A cysteine from the CxxC motif, the redox signature of the thioredoxin family, lies in the site considered here, along with neighbouring loops and parts of helices. The target is a thioredoxin from Bacillales, and the binder is a nanobody (VHH).

Target sequence: MEAVTTLTALQDRIADSDQLLVYVSHPTCSVCHSLKPQVEEMLTEFPDIEAVAIDSDQVPEIAGAYSIFTVPVVLFFLDGRETLRRARFVPIGELTHQLERLQEMRG

Starting nanobody: EVQLVESGGGLVQPGGSLTLSCAASGFTISTSHMAWYRQAPGKKRELVAFITTSGKTVYMDSVKGRFTISRDNAKNSVYLQMNSLRAEDTAVYYCAAYDVVAGSESWGQGTLVTVSS

Here is the predicted structure of the unmutated complex.
Amino acid sequence: MEAVTTLTALQDRIADSDQLLVYVSHPTCSVCHSLKPQVEEMLTEFPDIEAVAIDSDQVPEIAGAYSIFTVPVVLFFLDGRETLRRARFVPIGELTHQLERLQEMRG
Amino acid sequence: EVQLVESGGGLVQPGGSLTLSCAASGFTISTSHMAWYRQAPGKKRELVAFITTSGKTVYMDSVKGRFTISRDNAKNSVYLQMNSLRAEDTAVYYCAAYDVVAGSESWGQGTLVTVSS
Repeated sequence: MEAVTTLTALQDRIADSDQLLVYVSHPTCSVCHSLKPQVEEMLTEFPDIEAVAIDSDQVPEIAGAYSIFTVPVVLFFLDGRETLRRARFVPIGELTHQLERLQEMRG
Repeated sequence: EVQLVESGGGLVQPGGSLTLSCAASGFTISTSHMAWYRQAPGKKRELVAFITTSGKTVYMDSVKGRFTISRDNAKNSVYLQMNSLRAEDTAVYYCAAYDVVAGSESWGQGTLVTVSS
């Protein structure tokens, strides 16, 4: 999962990607440590979804820009628009199902 | 027990200043991003200021240059210095903690700030 280190870079990726998953974490977040490999494994089922990781301390501007104040957070952008947001407790089965539904809506 | 207690609210005239304090107990703030929110009557709660575990800060546009968030990990406290207060700053101000190790969220009960002549 590619790391993004600025708000501008994140916003460029959102604008440039048809489907983008954004994983927001922090190096000291133990829950983030266990969830990230599950998200990466899930993404192998969705080859058309691009994914980026962002550090909430390195890029504090995401608090104001995206209302992200805790970790972990998973965002999904479809054609530049936020269509999914999961925070703190992210059951991977539910996340997978939600992404499957959004894929169906896209056709 | 995890607890955040805000203090320092009160009545102040336009152009005045107040310092809000948030004292944490039952956990150390050193592993938390900290925030001040406010909610005016009939309005949605809004982020005022945010400070990361490393001390980086973000402010809403309307308070930028007038408010300063700071943290003192040794005193387990977070502060909001509010200068050049305006009537539209009248709200209940809440302190929040976002622990990045556990991913948990805690809130205080709020302190009222009234800006009125």

Nanobody residues are numbered sequentially, not by an antibody scheme. All structures and binding effects below are computed, so experiments could tell a different story. Each step applies one or more swaps to the baseline, the best design so far, and is judged against it. The first baseline is the starting nanobody, which the calculation cannot place on the target with confidence.

The first step, V58->A in the binder's CDR2, raises predicted affinity. The nanobody now has a defined position, with A58 resting against target P60 and E61 in a helix. A methyl group may fit where branched valine holds the surfaces apart, although there is no reliable earlier structure to compare. A58 enters the baseline.

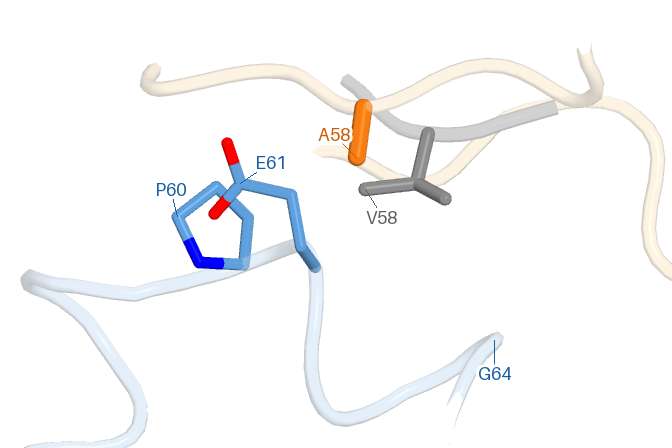
V58->A beside target P60, E61 and G64, with the old side chain in gray, the new one in orange and target residues in blue. Here and below, any dashes link polar atoms that lie close in one sampled model; the text follows the consensus of the predictions, so the two can differ.

G103->H, in CDR3, is strongly disfavored by the calculation. The glycine hydrogen-bonds to target R88 through its backbone, whereas the histidine variant has no dependable binding mode. Adding a ring demands room and restricts the backbone, which this version of the nanobody may not accommodate. The baseline is unchanged.

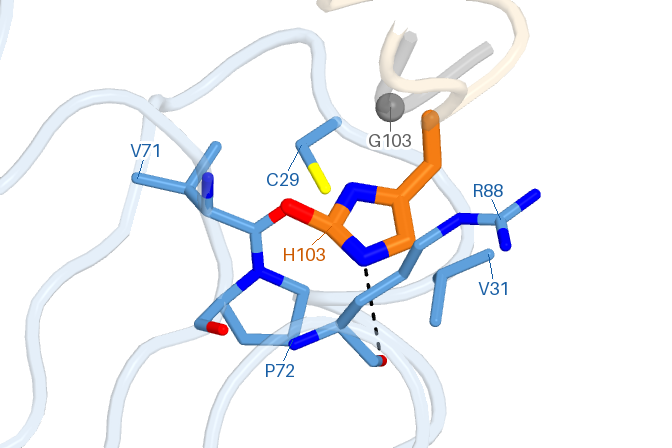
G103->H with target C29, V31, V71, P72 and R88.

With H33->S in CDR1, predicted affinity falls sharply. Binder H33 hydrogen-bonds to target S56 and leans on D57, and after the swap the docking becomes uncertain. Serine can also form hydrogen bonds, but it is probably too short to reach this target loop and has no ring to lay against it.

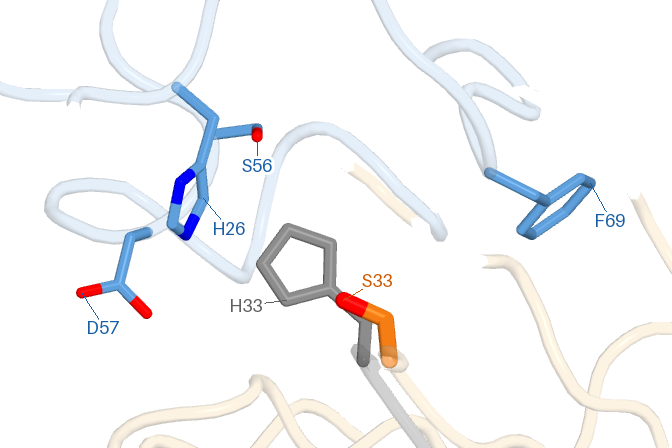
H33->S near target H26, S56, D57 and F69.

H33->N + Y98->F makes the modelled interface deteriorate badly. In the baseline, H33 engages target S56 and D57 while Y98 in CDR3 lies against target F69 and T70; the variant cannot be placed reliably. Asparagine keeps polarity without the ring, and phenylalanine keeps the ring without the hydroxyl. The previous step casts suspicion on position 33, but the two effects are not separated.

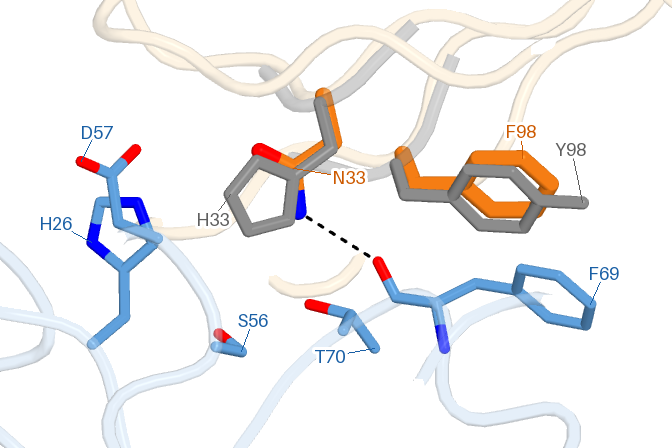
H33->N + Y98->F with target S56, D57, F69 and T70.

T53->H in CDR2 brings a large fall in predicted affinity. Binder T53 hydrogen-bonds to target H26 and D57, sits against H26, and also bonds to D57 through its backbone. With histidine there, no convincing complex emerges. The likely trouble is size, since a bulky ring is hard to fit where a small hydroxyl links two target residues.

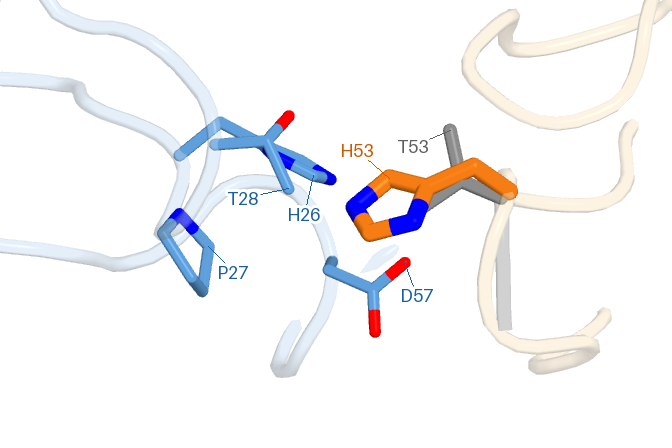
T53->H laid onto the baseline's pose, beside target H26, T28 and D57.

The calculation heavily disfavors H33->R + V101->I. The swaps replace the histidine that meets target S56 and D57 and a CDR3 valine that only grazes target T28, and the nanobody's placement becomes doubtful. Long, flexible arginine may be a poor substitute for a compact ring, though a cost from isoleucine cannot be excluded.

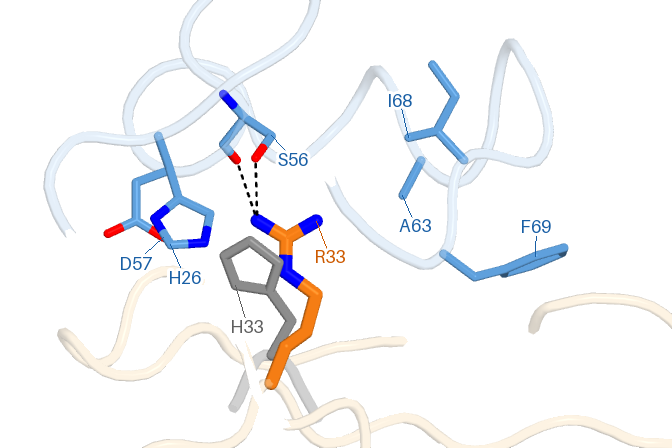
H33->R among target H26, S56, D57 and F69.

On making K56->N + G103->H, predicted affinity rises greatly. In CDR2, K56 lay along target Q58 and P60; N56 keeps the P60 contact and hydrogen-bonds to the backbone of target D57. In CDR3, the glycine's backbone bond to target R88 gives way to a histidine that touches target V31 and bonds to the backbone of V71. Binder Y98 loses its contact with target T70.

G103->H alone was strongly disfavored on this same baseline, so its effect depends on position 56. Perhaps asparagine secures CDR2 well enough for the histidine to settle, but K56->N is never tested alone and the histidine's share of the gain is unknown. Both swaps are carried forward.

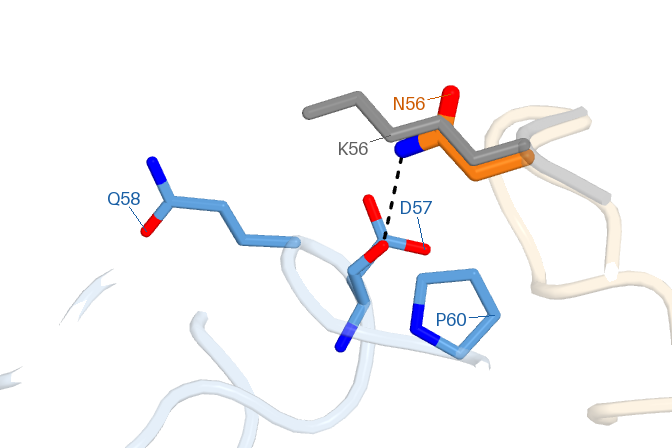
K56->N next to target D57, Q58 and P60.

F50->M in CDR2 lowers predicted affinity. The phenylalanine spans target P60, A63 and F69, while methionine reaches only A63 and F69. Binder H33, A35 and A96 gain contact with F69, but T53 no longer rests on target H26. A broad, rigid ring seems to cover this hydrophobic patch in a way that extra contacts around F69 do not replace, and F50 stays.

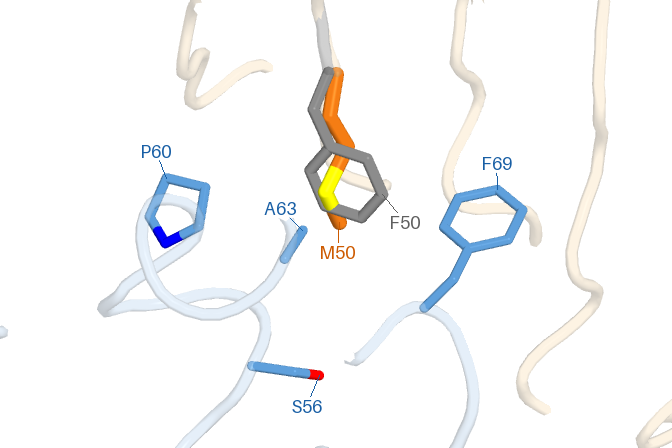
F50->M facing target P60, A63 and F69.

After V101->S in CDR3, the modelled interface deteriorates. Valine only brushes target T28, and serine is just as loosely associated with target C29 and V71. The clearer losses are nearby, where binder V100 parts from target V71 and H103 from target V31. Valine may therefore help by shaping the loop for its neighbours.

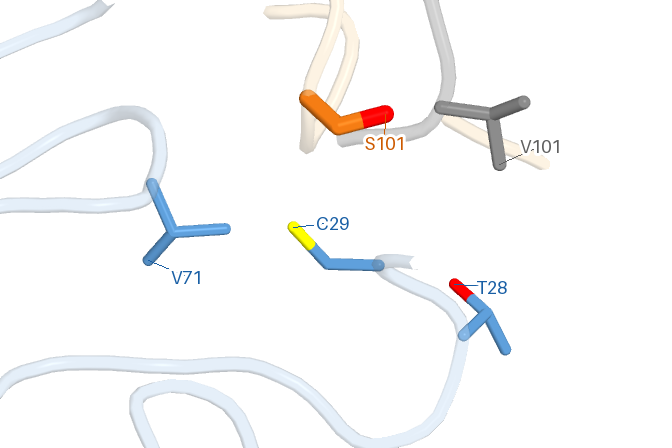
V101->S with target T28, C29 and V71.

N56->F + V100->G sends predicted affinity steeply down. Phenylalanine cannot make the side-chain hydrogen bond that N56 offers to the backbone of target D57, and glycine removes the side chain that V100 sets against target H26 and V71. The variant finds no trustworthy orientation. Either loss could be responsible, as could a floppier CDR3.

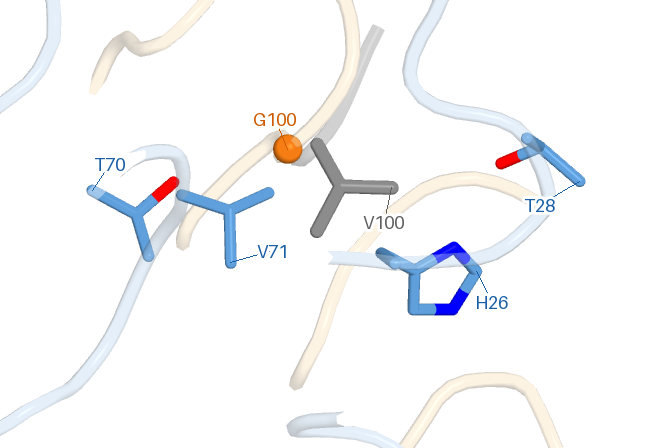
V100->G superposed on the baseline's pose, with target H26, T28, T70 and V71.

T52->E in CDR2 is disfavored by a wide margin. The threonine hydrogen-bonds to target D57 and nestles against D57 and P60, whereas the glutamate variant yields no well-defined complex. A longer, negatively charged side chain would plausibly both crowd and repel the aspartate.

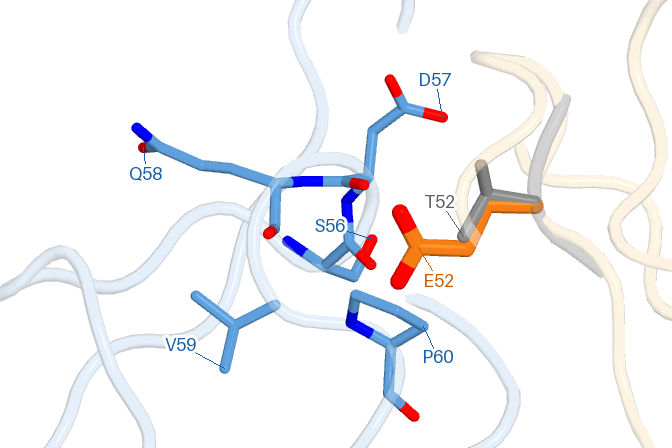
T52->E placed in the baseline's pose, near target S56, D57, Q58 and P60.

With D99->I + H103->Y, both in CDR3, the modelled interface deteriorates severely. D99 has a marginal contact with target T70, and isoleucine finds no lasting partner. Y103 lies against target V31, V71, P72 and R88 but lacks the histidine's hydrogen bond to the V71 backbone. Binder T53 also loses its backbone bond to target D57, and V100 its contact with V71. Wider packing apparently fails to pay for these losses, though neither swap can be blamed alone.

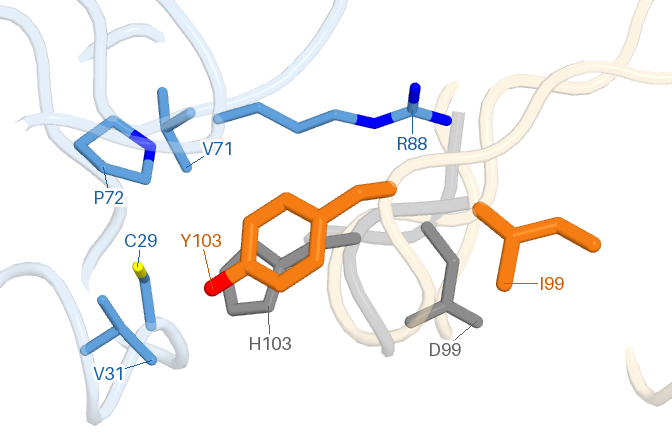
D99->I + H103->Y with target V31, V71, P72 and R88.

H33->Y + S54->T leaves predicted affinity far below the baseline. Both original residues meet target D57: H33 rests on it while bonding to S56, and S54 bonds to it through side chain and backbone. The variant's position is unresolved. Each swap keeps some of the original chemistry but adds bulk, which suggests there is little spare room around this loop.

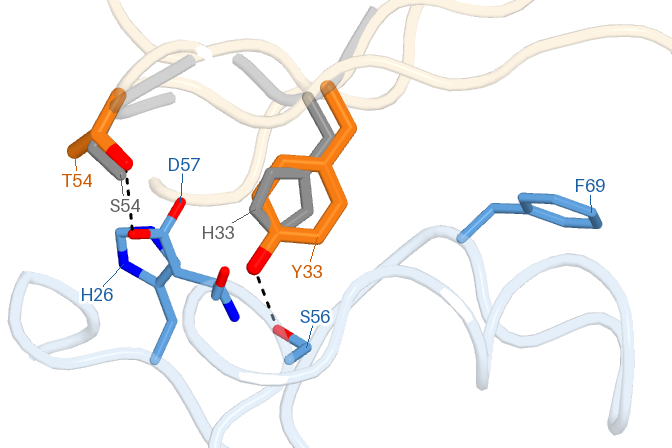
H33->Y + S54->T beside target H26, S56, D57 and F69.

T52->H + D99->S is strongly disfavored in the calculation. It replaces the threonine that holds target D57 and P60 and the aspartate that skims target T70, and no credible docking remains. Crowding at position 52 would fit both this result and the glutamate one, although the serine's effect is not isolated.

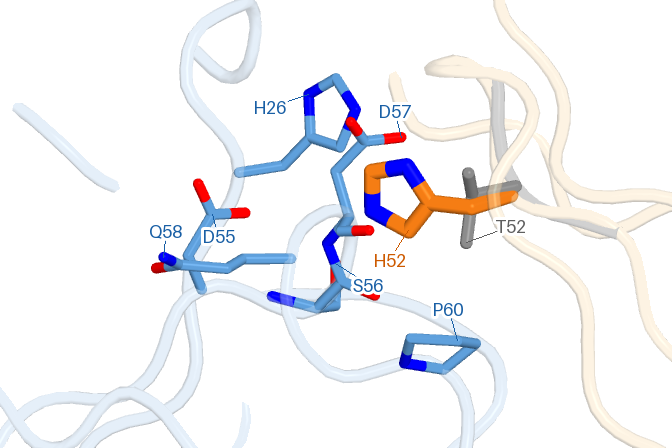
T52->H overlaid on the baseline's pose, with target H26, S56, D57 and P60.

For T53->S, predicted affinity falls a long way. Serine retains the hydrogen bonds to target H26 and D57, but the packing against H26 and the backbone bond to D57 disappear. The two side chains differ by just a methyl group, which probably both fills the space beside H26 and holds CDR2 in a shape suited to the aspartate.

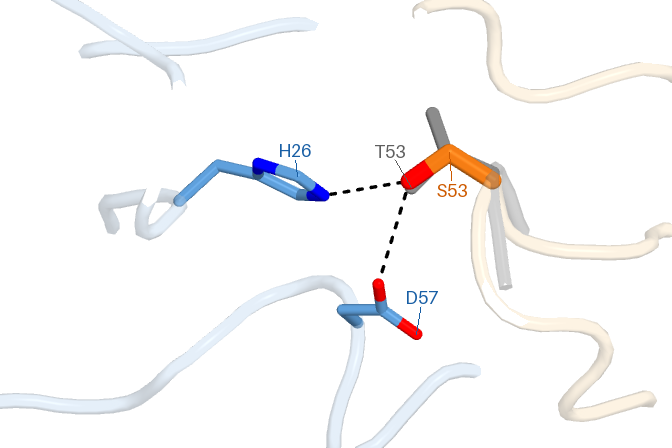
T53->S with target H26 and D57.

Y98->H + A102->D, in CDR3, improves the modelled interface. H98 lies against target F69 as the tyrosine did, and position 102 has no persistent target contact before or after. The gains appear elsewhere, as backbone hydrogen bonds from binder D99 to target T70 and from binder H103 to target R88. The loop may be seated better, but the contacts do not reveal which swap is responsible. Both are kept.

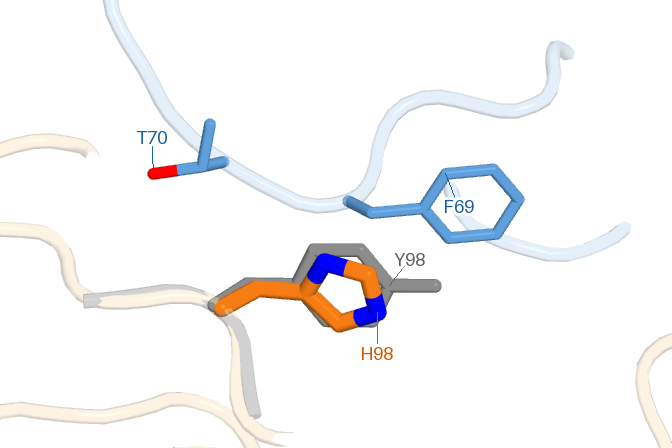
Y98->H against target F69 and T70.

The best design overall carries K56->N + V58->A + Y98->H + A102->D + G103->H. The calculation favors it far above the start and models its interface with confidence.

Final nanobody: EVQLVESGGGLVQPGGSLTLSCAASGFTISTSHMAWYRQAPGKKRELVAFITTSGNTAYMDSVKGRFTISRDNAKNSVYLQMNSLRAEDTAVYYCAAHDVVDHSESWGQGTLVTVSS

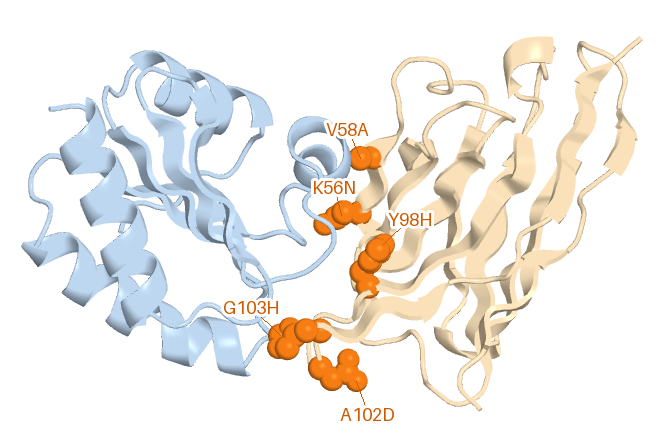
The whole final complex, with the target in pale blue, the binder in pale orange and side chains that differ from the start as orange spheres.

Against this target, the predictions favor a close-fitting polar cradle around D57. Binder T52, T53, S54 and N56 all hydrogen-bond to that aspartate, while H33 lies against it and bonds to target S56. Compact, neutral hydrogen-bonding side chains suit the CDR2 positions, with threonine preferred even to serine at 53, and every variant that replaces H33 fares far worse.

Next to the cradle, the models favor hydrophobic cover for target P60, A63 and F69. It comes from an aromatic ring at binder position 50 and a small side chain at 58, supported by framework Y37 and L47 and a ring at 98. In CDR3 they favor valines at 100 and 101, the first lying on target H26 and V71. Histidine at 103 reaches the V71 backbone, but is favored only in designs that also carry N56. Backbone hydrogen bonds to target T70 and R88, and a salt bridge from binder E105 to R88, complete the interface.

The predictions argue against extra bulk or negative charge beside target D57, against trimming the nonpolar groups at binder positions 50, 53 and 101, and against accepting broader packing at the cost of well-placed backbone hydrogen bonds.